Side-chain swaps in a minibinder against a bacterial globin

The target was a bacterial globin, a member of the helical, heme-binding protein family.

Target sequence: MTLPKAQYGQGDATYQAAGKFEGILKLVVAFYGYMDTLPEAQHIRAMHPKDLELSIDKLACFLSGWMGGPRLYREKYGVIAIPSAHSHLNIGSAERDAWLMCMEKALADQDYSTDLQGYLLKQLAVPAERCRNLD

Its site combined helices and loops, with an aromatic side chain, prolines and several arginines on offer. The binder was a 77-residue minibinder that faced this site with two helices.

Starting binder sequence: MKLTEEEKQELRERLLDSIEYIMELFELAVEQVKYFYNKGGSSRNEEYIKSAIEQYGEMMKGQMAYQKMIIKVLRAN

A model of the two together, with the target as the first chain:
Amino acid sequence: MTLPKAQYGQGDATYQAAGKFEGILKLVVAFYGYMDTLPEAQHIRAMHPKDLELSIDKLACFLSGWMGGPRLYREKYGVIAIPSAHSHLNIGSAERDAWLMCMEKALADQDYSTDLQGYLLKQLAVPAERCRNLD
Amino acid sequence: MKLTEEEKQELRERLLDSIEYIMELFELAVEQVKYFYNKGGSSRNEEYIKSAIEQYGEMMKGQMAYQKMIIKVLRAN
């Protein structure tokens, strides 16, 4: 006997497909690895501390809850205020695109279906644009 | 097909979790709208208000569709 099957965006289906927290952590580690090495990402990398351990944990915890899994960011770090947290940074189109390029490459490194990769990239592009504060 | 009591309890827990997630999504949406509203009436800020409402609205609709499935199954058992 099986319970009803959920699609991406229903229940925790996205979280499960991403490999739960362990899978999300692998994704985020790869993402910051690309930020460390891609020339296009030099400016956004400079906005982060030298040690990325906290940045990795924050993003992984945020994505867990955002994908329908445990709301770890709220538990560990409190209120999620993504646009206001970036209000002091110079985020233009190049910075948004570099962030999404790092994420696209990190998604491709995971054992994820092309459907999951496309879904996640499309969904994350929306808040990435809302962080843009330069024309 | 009838569910065991364990399966029904699992569905109840999933329903409660989905309700808590909608509460989180609603608070995130409100925070976004308030932030951009307080920044003023530029066309970019207005577009971002619409973007937040649309994205969080679609995410909440996905959770509500899931809740409707669970409720239908529980009511049939």

All structures and binding changes described here came from computational prediction, and none was observed in an experiment. Each trial was made on, and compared with, the best design up to that point, called the template.

Trial 1. Asparagine in place of Tyr48 was predicted to be neutral for binding. On binder helix 2, the tyrosine had lain against target Glu129 and Arg130 and hydrogen-bonded to Glu129 and the Arg132 backbone. Asparagine kept only the contact with target Arg130, which suggested that those hydrogen bonds added little overall. The template stayed as it was.

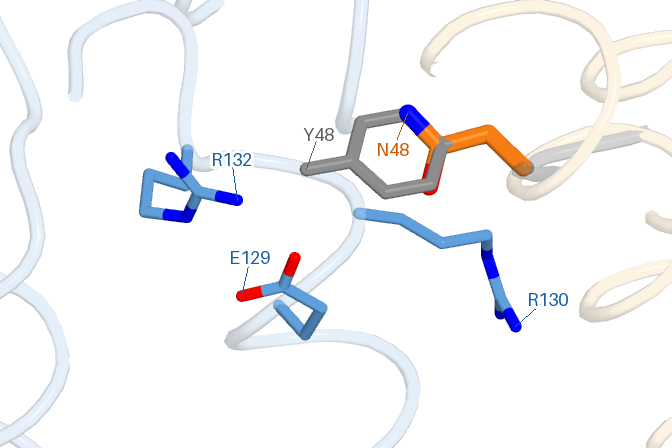
Asparagine in place of Tyr48 near target Glu129, Arg130 and Arg132, with the old side chain gray, the new one orange and target residues blue. Only one of the repeated predictions is pictured each time, with dashes for its possible hydrogen bonds; only those that persist from model to model count as bonds in the text.

Trial 2. With tryptophan in place of Gln55, the modelled interface was likely worse than the template's. The indole on helix 2 reached target Trp66, Val126 and Pro127 and hydrogen-bonded to Gln123, but glutamine's hydrogen bond to target Arg130 disappeared. Several helix 1 contacts went too, so the added bulk may have shifted the binder. The swap was dropped.

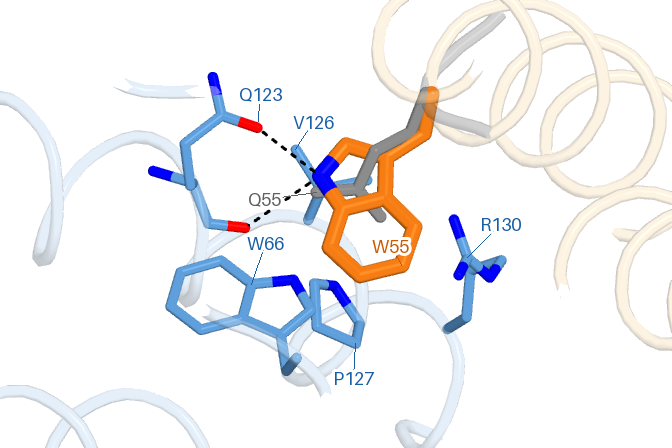
Tryptophan in place of Gln55, with target Trp66, Gln123, Val126, Pro127 and Arg130.

Trial 3. Isoleucine in place of Ala65: a probable improvement in predicted binding. Both side chains, on helix 2, only grazed target Gln10. Elsewhere, binder Glu27 gained a salt bridge to target Arg74, and binder Tyr21 lost a hydrogen bond to the backbone of target Gly68. Both shifts had also occurred in trial 2, so the contacts did not explain the gain. Ile65 entered the template.

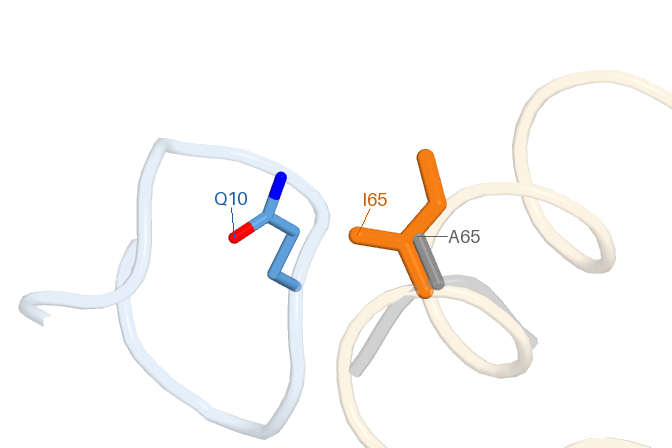
Isoleucine in place of Ala65, with target Gln10.

Trial 4. Glutamate in place of Gln32 rendered the binder more potent in the prediction. This helix 1 glutamine had rested on target Pro83 and hydrogen-bonded to target Arg130. Glutamate, nearly identical in shape, kept the proline contact, added one with target Ala81 and formed a salt bridge with the arginine. Charge pairing was the likely source of the gain, and Glu32 was carried forward.

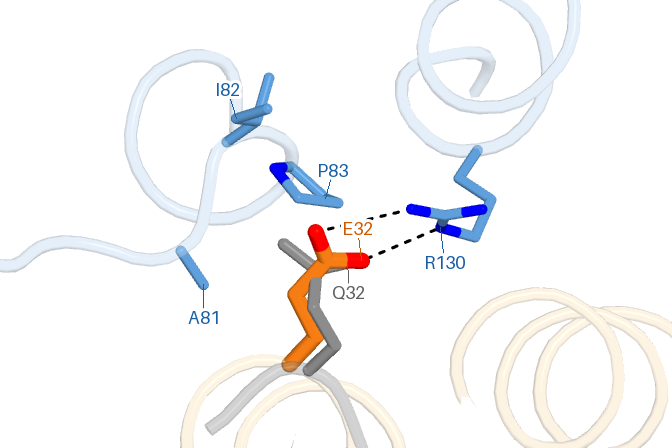
Glutamate in place of Gln32, with target Ala81, Ile82, Pro83 and Arg130.

Trial 5. Asparagine in place of Gln55, together with phenylalanine in place of Met59, was computed to be unfavorable for binding. On helix 2, the shorter amide still hydrogen-bonded to target Arg130 but no longer reached target Trp66 or the Gln123 backbone. Phenylalanine met target Trp66 as methionine had. Lost reach was a plausible cause, though neither swap was tested alone. Both were discarded.

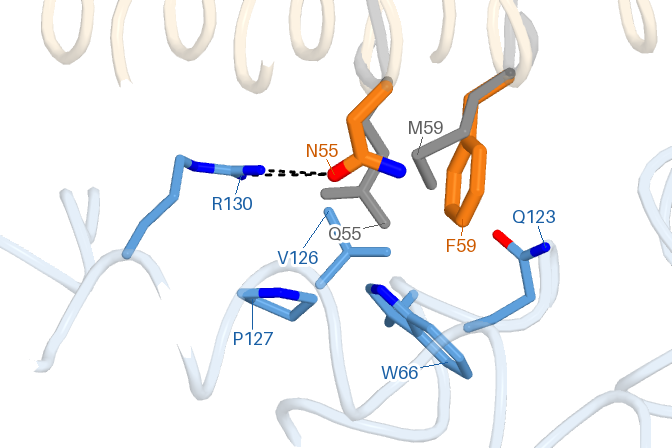
Asparagine in place of Gln55 and phenylalanine in place of Met59, with target Trp66, Gln123, Val126 and Arg130.

Trial 6. With valine in place of Ala52, the predicted interface was likely on a par with the template's. Either residue sat against target Arg130 from helix 2, so there appeared to be room for a branched side chain, but it found no new partner. The template kept alanine.

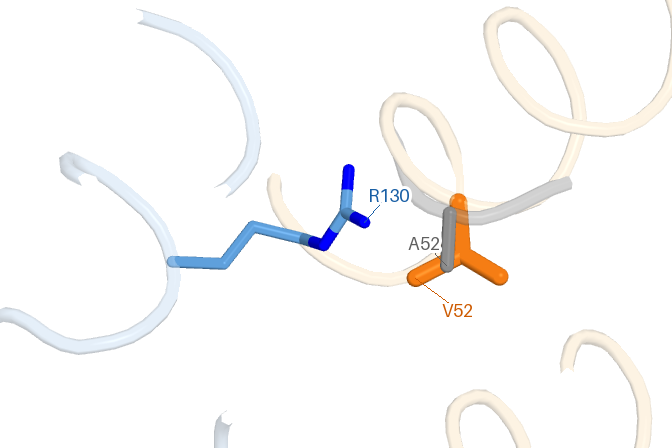
Valine in place of Ala52, with target Arg130.

Trial 7. Serine in place of Glu7: a probable wash for modelled binding. Neither residue, early in helix 1, made a lasting contact with the target, and the rest of the interface was undisturbed. The swap was not retained.

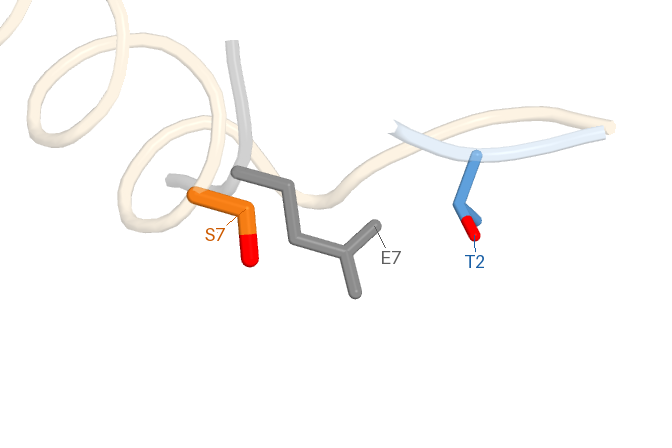
Serine in place of Glu7, with target Thr2.

Trial 8. Leucine in place of Glu31, combined with asparagine in place of Tyr48, raised the binder's predicted potency. On helix 1, leucine only brushed target Val79 and Ala81, as glutamate had. Asparagine again gave up the hydrogen bonds to target Glu129, while binder Glu24 regained a salt bridge to target Arg74. A nonpolar residue may have suited the valine and alanine better than a charge did. The neutral result in trial 1 also pointed toward leucine, but that was on an earlier template, and leucine was never tried alone. Both swaps joined the template.

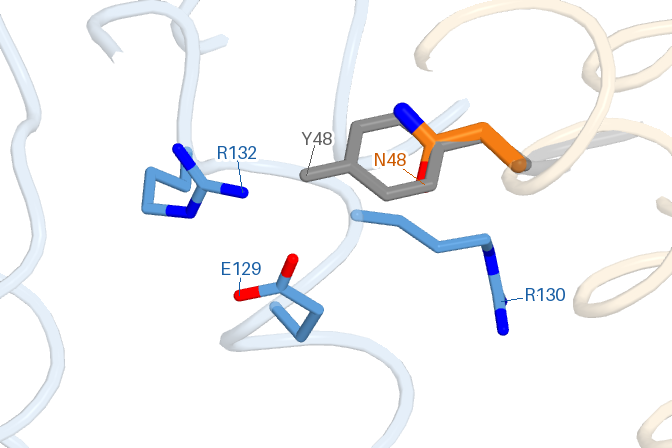
Asparagine in place of Tyr48, with target Glu129, Arg130 and Arg132.

Trial 9. Leucine in place of Gly41 was neutral for computed binding. The position lay in the loop between the binder's helices, and neither residue settled against the target, leaving the added hydrophobic surface without a partner there. Glycine stayed.

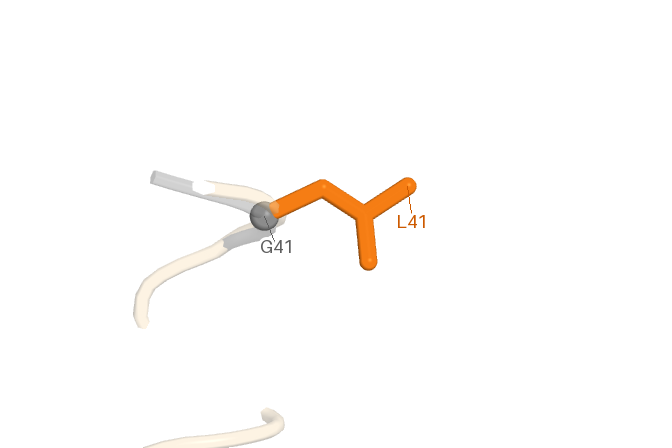
Leucine in place of Gly41, with no target residue near enough to be drawn.

Trial 10. With glutamine in place of Arg44, the modelled interface likely equalled the template's. The helix 2 arginine had formed a salt bridge with target Asp135 while sitting close to the like charge of target Arg132. Glutamine merely skimmed the latter. Losing an attraction and a repulsion together may have evened out, and the template was unchanged.

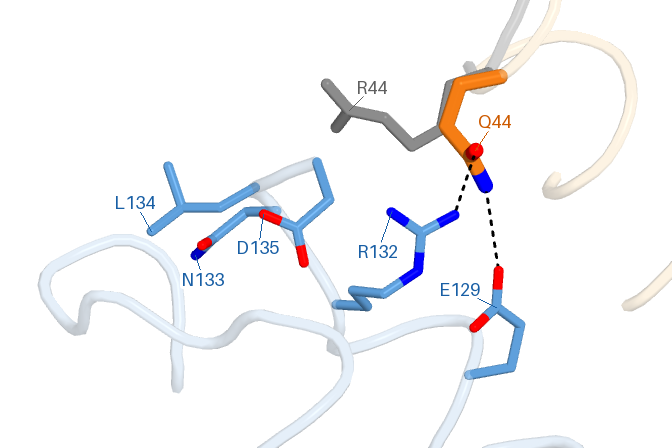
Glutamine in place of Arg44, with target Glu129, Arg132, Asn133, Leu134 and Asp135.

Trial 11. Glutamate in place of Leu31, plus asparagine in place of Gly62: a probable impairment of predicted binding. Glutamate pressed against target Val79 and Ala81, while position 62 on helix 2 stayed at the fringe of target Gly9 and Gln10. Binder Asp17 lost its salt bridge to target Arg71, and binder Tyr21 lost contacts with target Gly65 and Arg71. A cost for placing charge on nonpolar surface would fit trial 8, but the asparagine could also have contributed. Neither swap was kept.

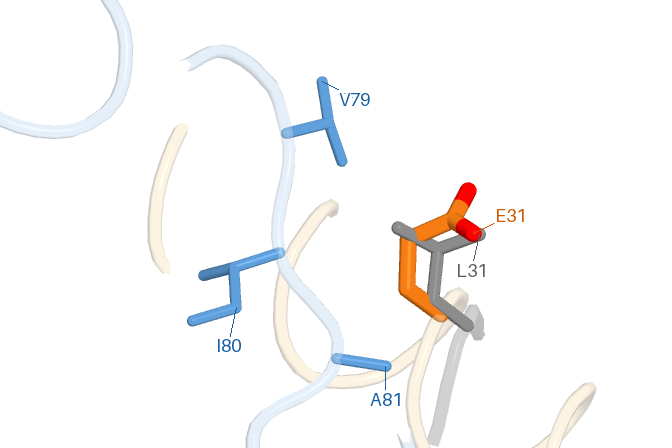
Glutamate in place of Leu31, with target Val79, Ile80 and Ala81.

Trial 12. Arginine in place of Tyr35 was predicted to render the binder less potent. The helix 1 tyrosine had covered target Pro83, Ser84 and Ser87. Arginine hydrogen-bonded to target Ser84 but brought positive charge near target Arg130, and binder Glu32 and Phe36 both came off target Pro83. Lost packing, perhaps compounded by repulsion, was the likely cause. Tyrosine remained.

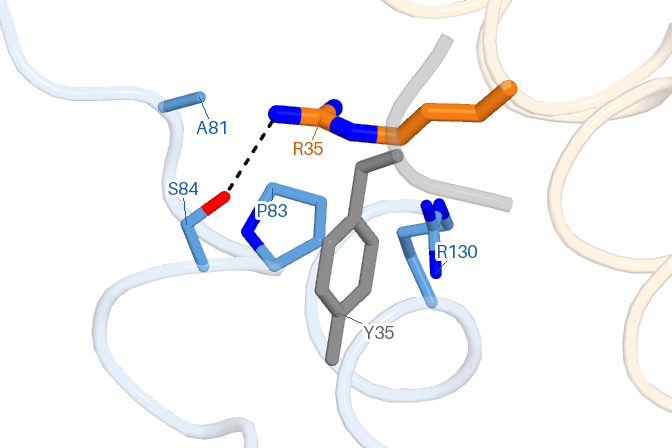
Arginine in place of Tyr35, with the old binder laid onto the new pose beside target Ala81, Pro83, Ser84 and Arg130.

Trial 13. Leucine in place of Tyr35 was unfavorable for modelled binding. It touched target Pro83 but neither serine, and binder Glu32 and Phe36 again lost that proline. Since leucine carried no charge, repulsion could not account for both results at this position. The patch seemed to need a broad, flat side chain, and the swap was set aside.

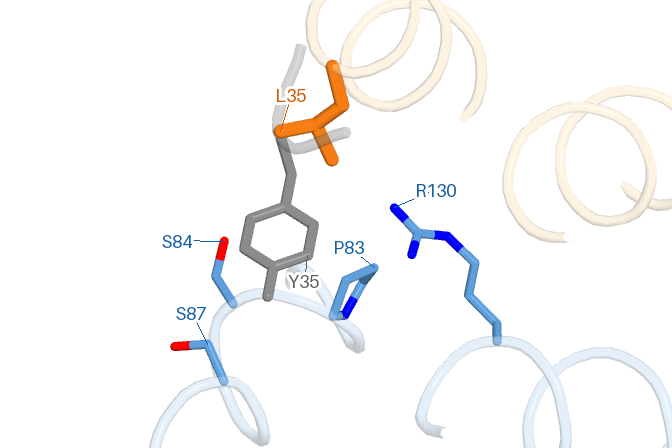
Leucine in place of Tyr35, with target Pro83, Ser84, Ser87 and Arg130.

Trial 14. With lysine in place of Glu32, the predicted interface was likely far worse than the template's. The binder could not be placed reliably on the target, so there were no new contacts to read. Reversing the charge presumably turned the salt bridge with target Arg130 into a repulsion, in keeping with trial 4. Glutamate was retained.

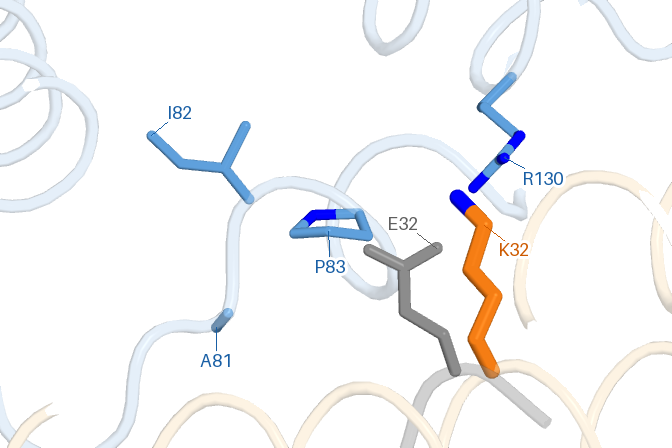
Lysine in place of Glu32, with target Ala81, Ile82, Pro83 and Arg130.

Trial 15. Glutamine in place of Glu20: probably no change in computed binding. This helix 1 glutamate had paired with target Arg71 in the starting design, but in the template it made only glancing contact, as did glutamine. Its charge appeared dispensable by this stage. The swap was not adopted.

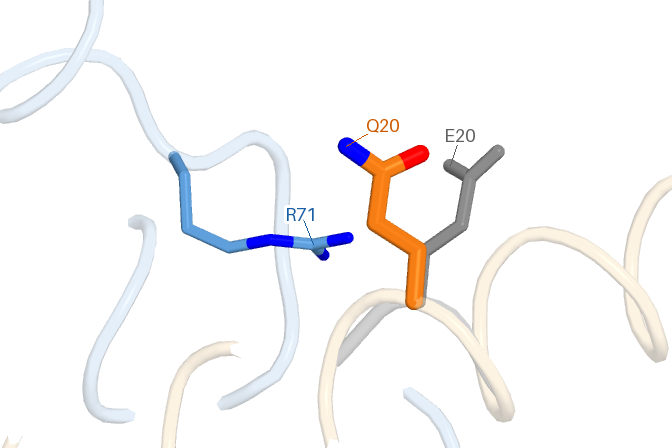
Glutamine in place of Glu20, with target Arg71.

Trial 16. Methionine in place of Val73 left the binder's predicted potency about where it was. Valine, late in helix 2, had no regular target partner. The longer methionine reached target Pro4, and binder Ile65 settled onto target Gln10, but these contacts with the target's N-terminal loop apparently added little. The template kept valine.

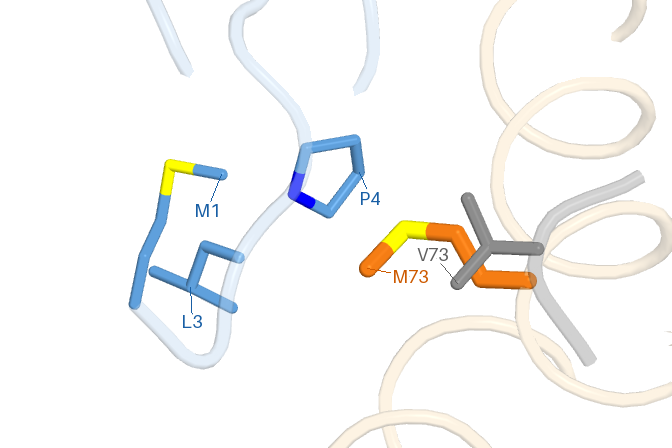
Methionine in place of Val73, with target Met1, Leu3 and Pro4.

Trial 17. Aspartate in place of Leu28 was neutral for predicted binding. Leucine on helix 1 had lightly touched target Val79 and Ile80, whereas aspartate formed a salt bridge with target Arg74. Binder Glu24 and Glu27 already paired with that arginine, which may have left little for another acid to gain. Leucine stayed.

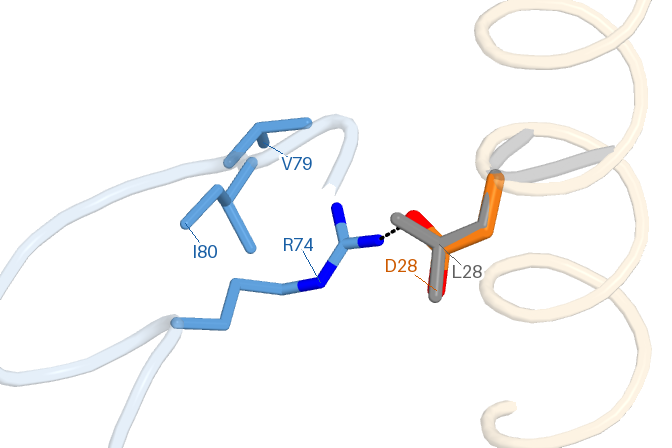
Aspartate in place of Leu28, with target Arg74, Val79 and Ile80.

Trial 18. With phenylalanine in place of Tyr35, the computed interface likely matched the template's. The ring covered target Pro83, Ser84 and Ser87 just as tyrosine had. Set beside the arginine and leucine results, this implied that the aromatic ring mattered and the hydroxyl was optional. The template was left unchanged.

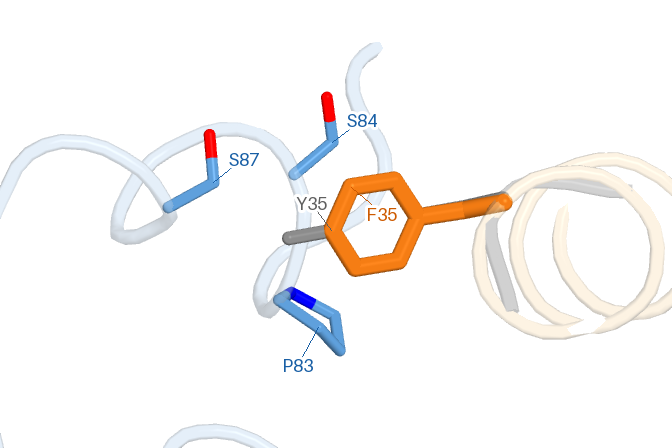
Phenylalanine in place of Tyr35, with target Pro83, Ser84 and Ser87.

The best design overall was the template from trial 8, carrying Leu31, Glu32, Asn48 and Ile65. It ranked far above the starting design in predicted binding, and its interface was modelled with confidence.

Final binder sequence: MKLTEEEKQELRERLLDSIEYIMELFELAVLEVKYFYNKGGSSRNEENIKSAIEQYGEMMKGQMIYQKMIIKVLRAN

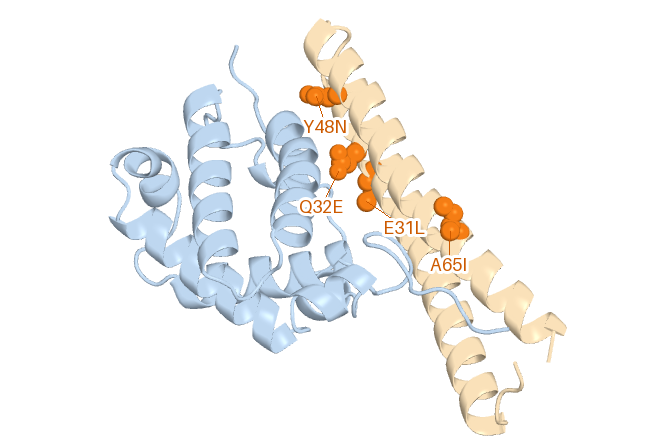
The whole final complex, with the target pale blue, the binder pale orange and the side chains that differ from the start as orange spheres.

Taken together, the predictions favored a binder organized around target Arg130 and Pro83. At binder position 32 they favored an acid able to pair with that arginine: glutamate ranked above glutamine, and lysine was far worse. At binder position 35 they favored an aromatic ring, tyrosine or phenylalanine, spread over target Pro83, Ser84 and Ser87. Glutamine was the best residue tried at binder position 55, where it linked target Arg130 to the Gln123 backbone while lying against target Trp66 and Val126.

The predictions also favored isoleucine at binder position 65, for no reason evident in the contacts, and probably leucine over glutamate at 31, although that evidence came only from paired swaps. Binder Asp17, Glu24 and Glu27 met target Arg71 and Arg74 in the final model, and binder Tyr21, Phe36, Ser51, Gln63 and Tyr66 added packing and hydrogen bonds, but none of these was varied. The single swaps at binder positions 7, 20, 28, 41, 44, 48, 52 and 73 made little predicted difference, even when they added a contact. The changes to avoid, by these predictions, were positive charge near target Arg130, loss of the ring at binder position 35, and a bulky tryptophan at binder position 55.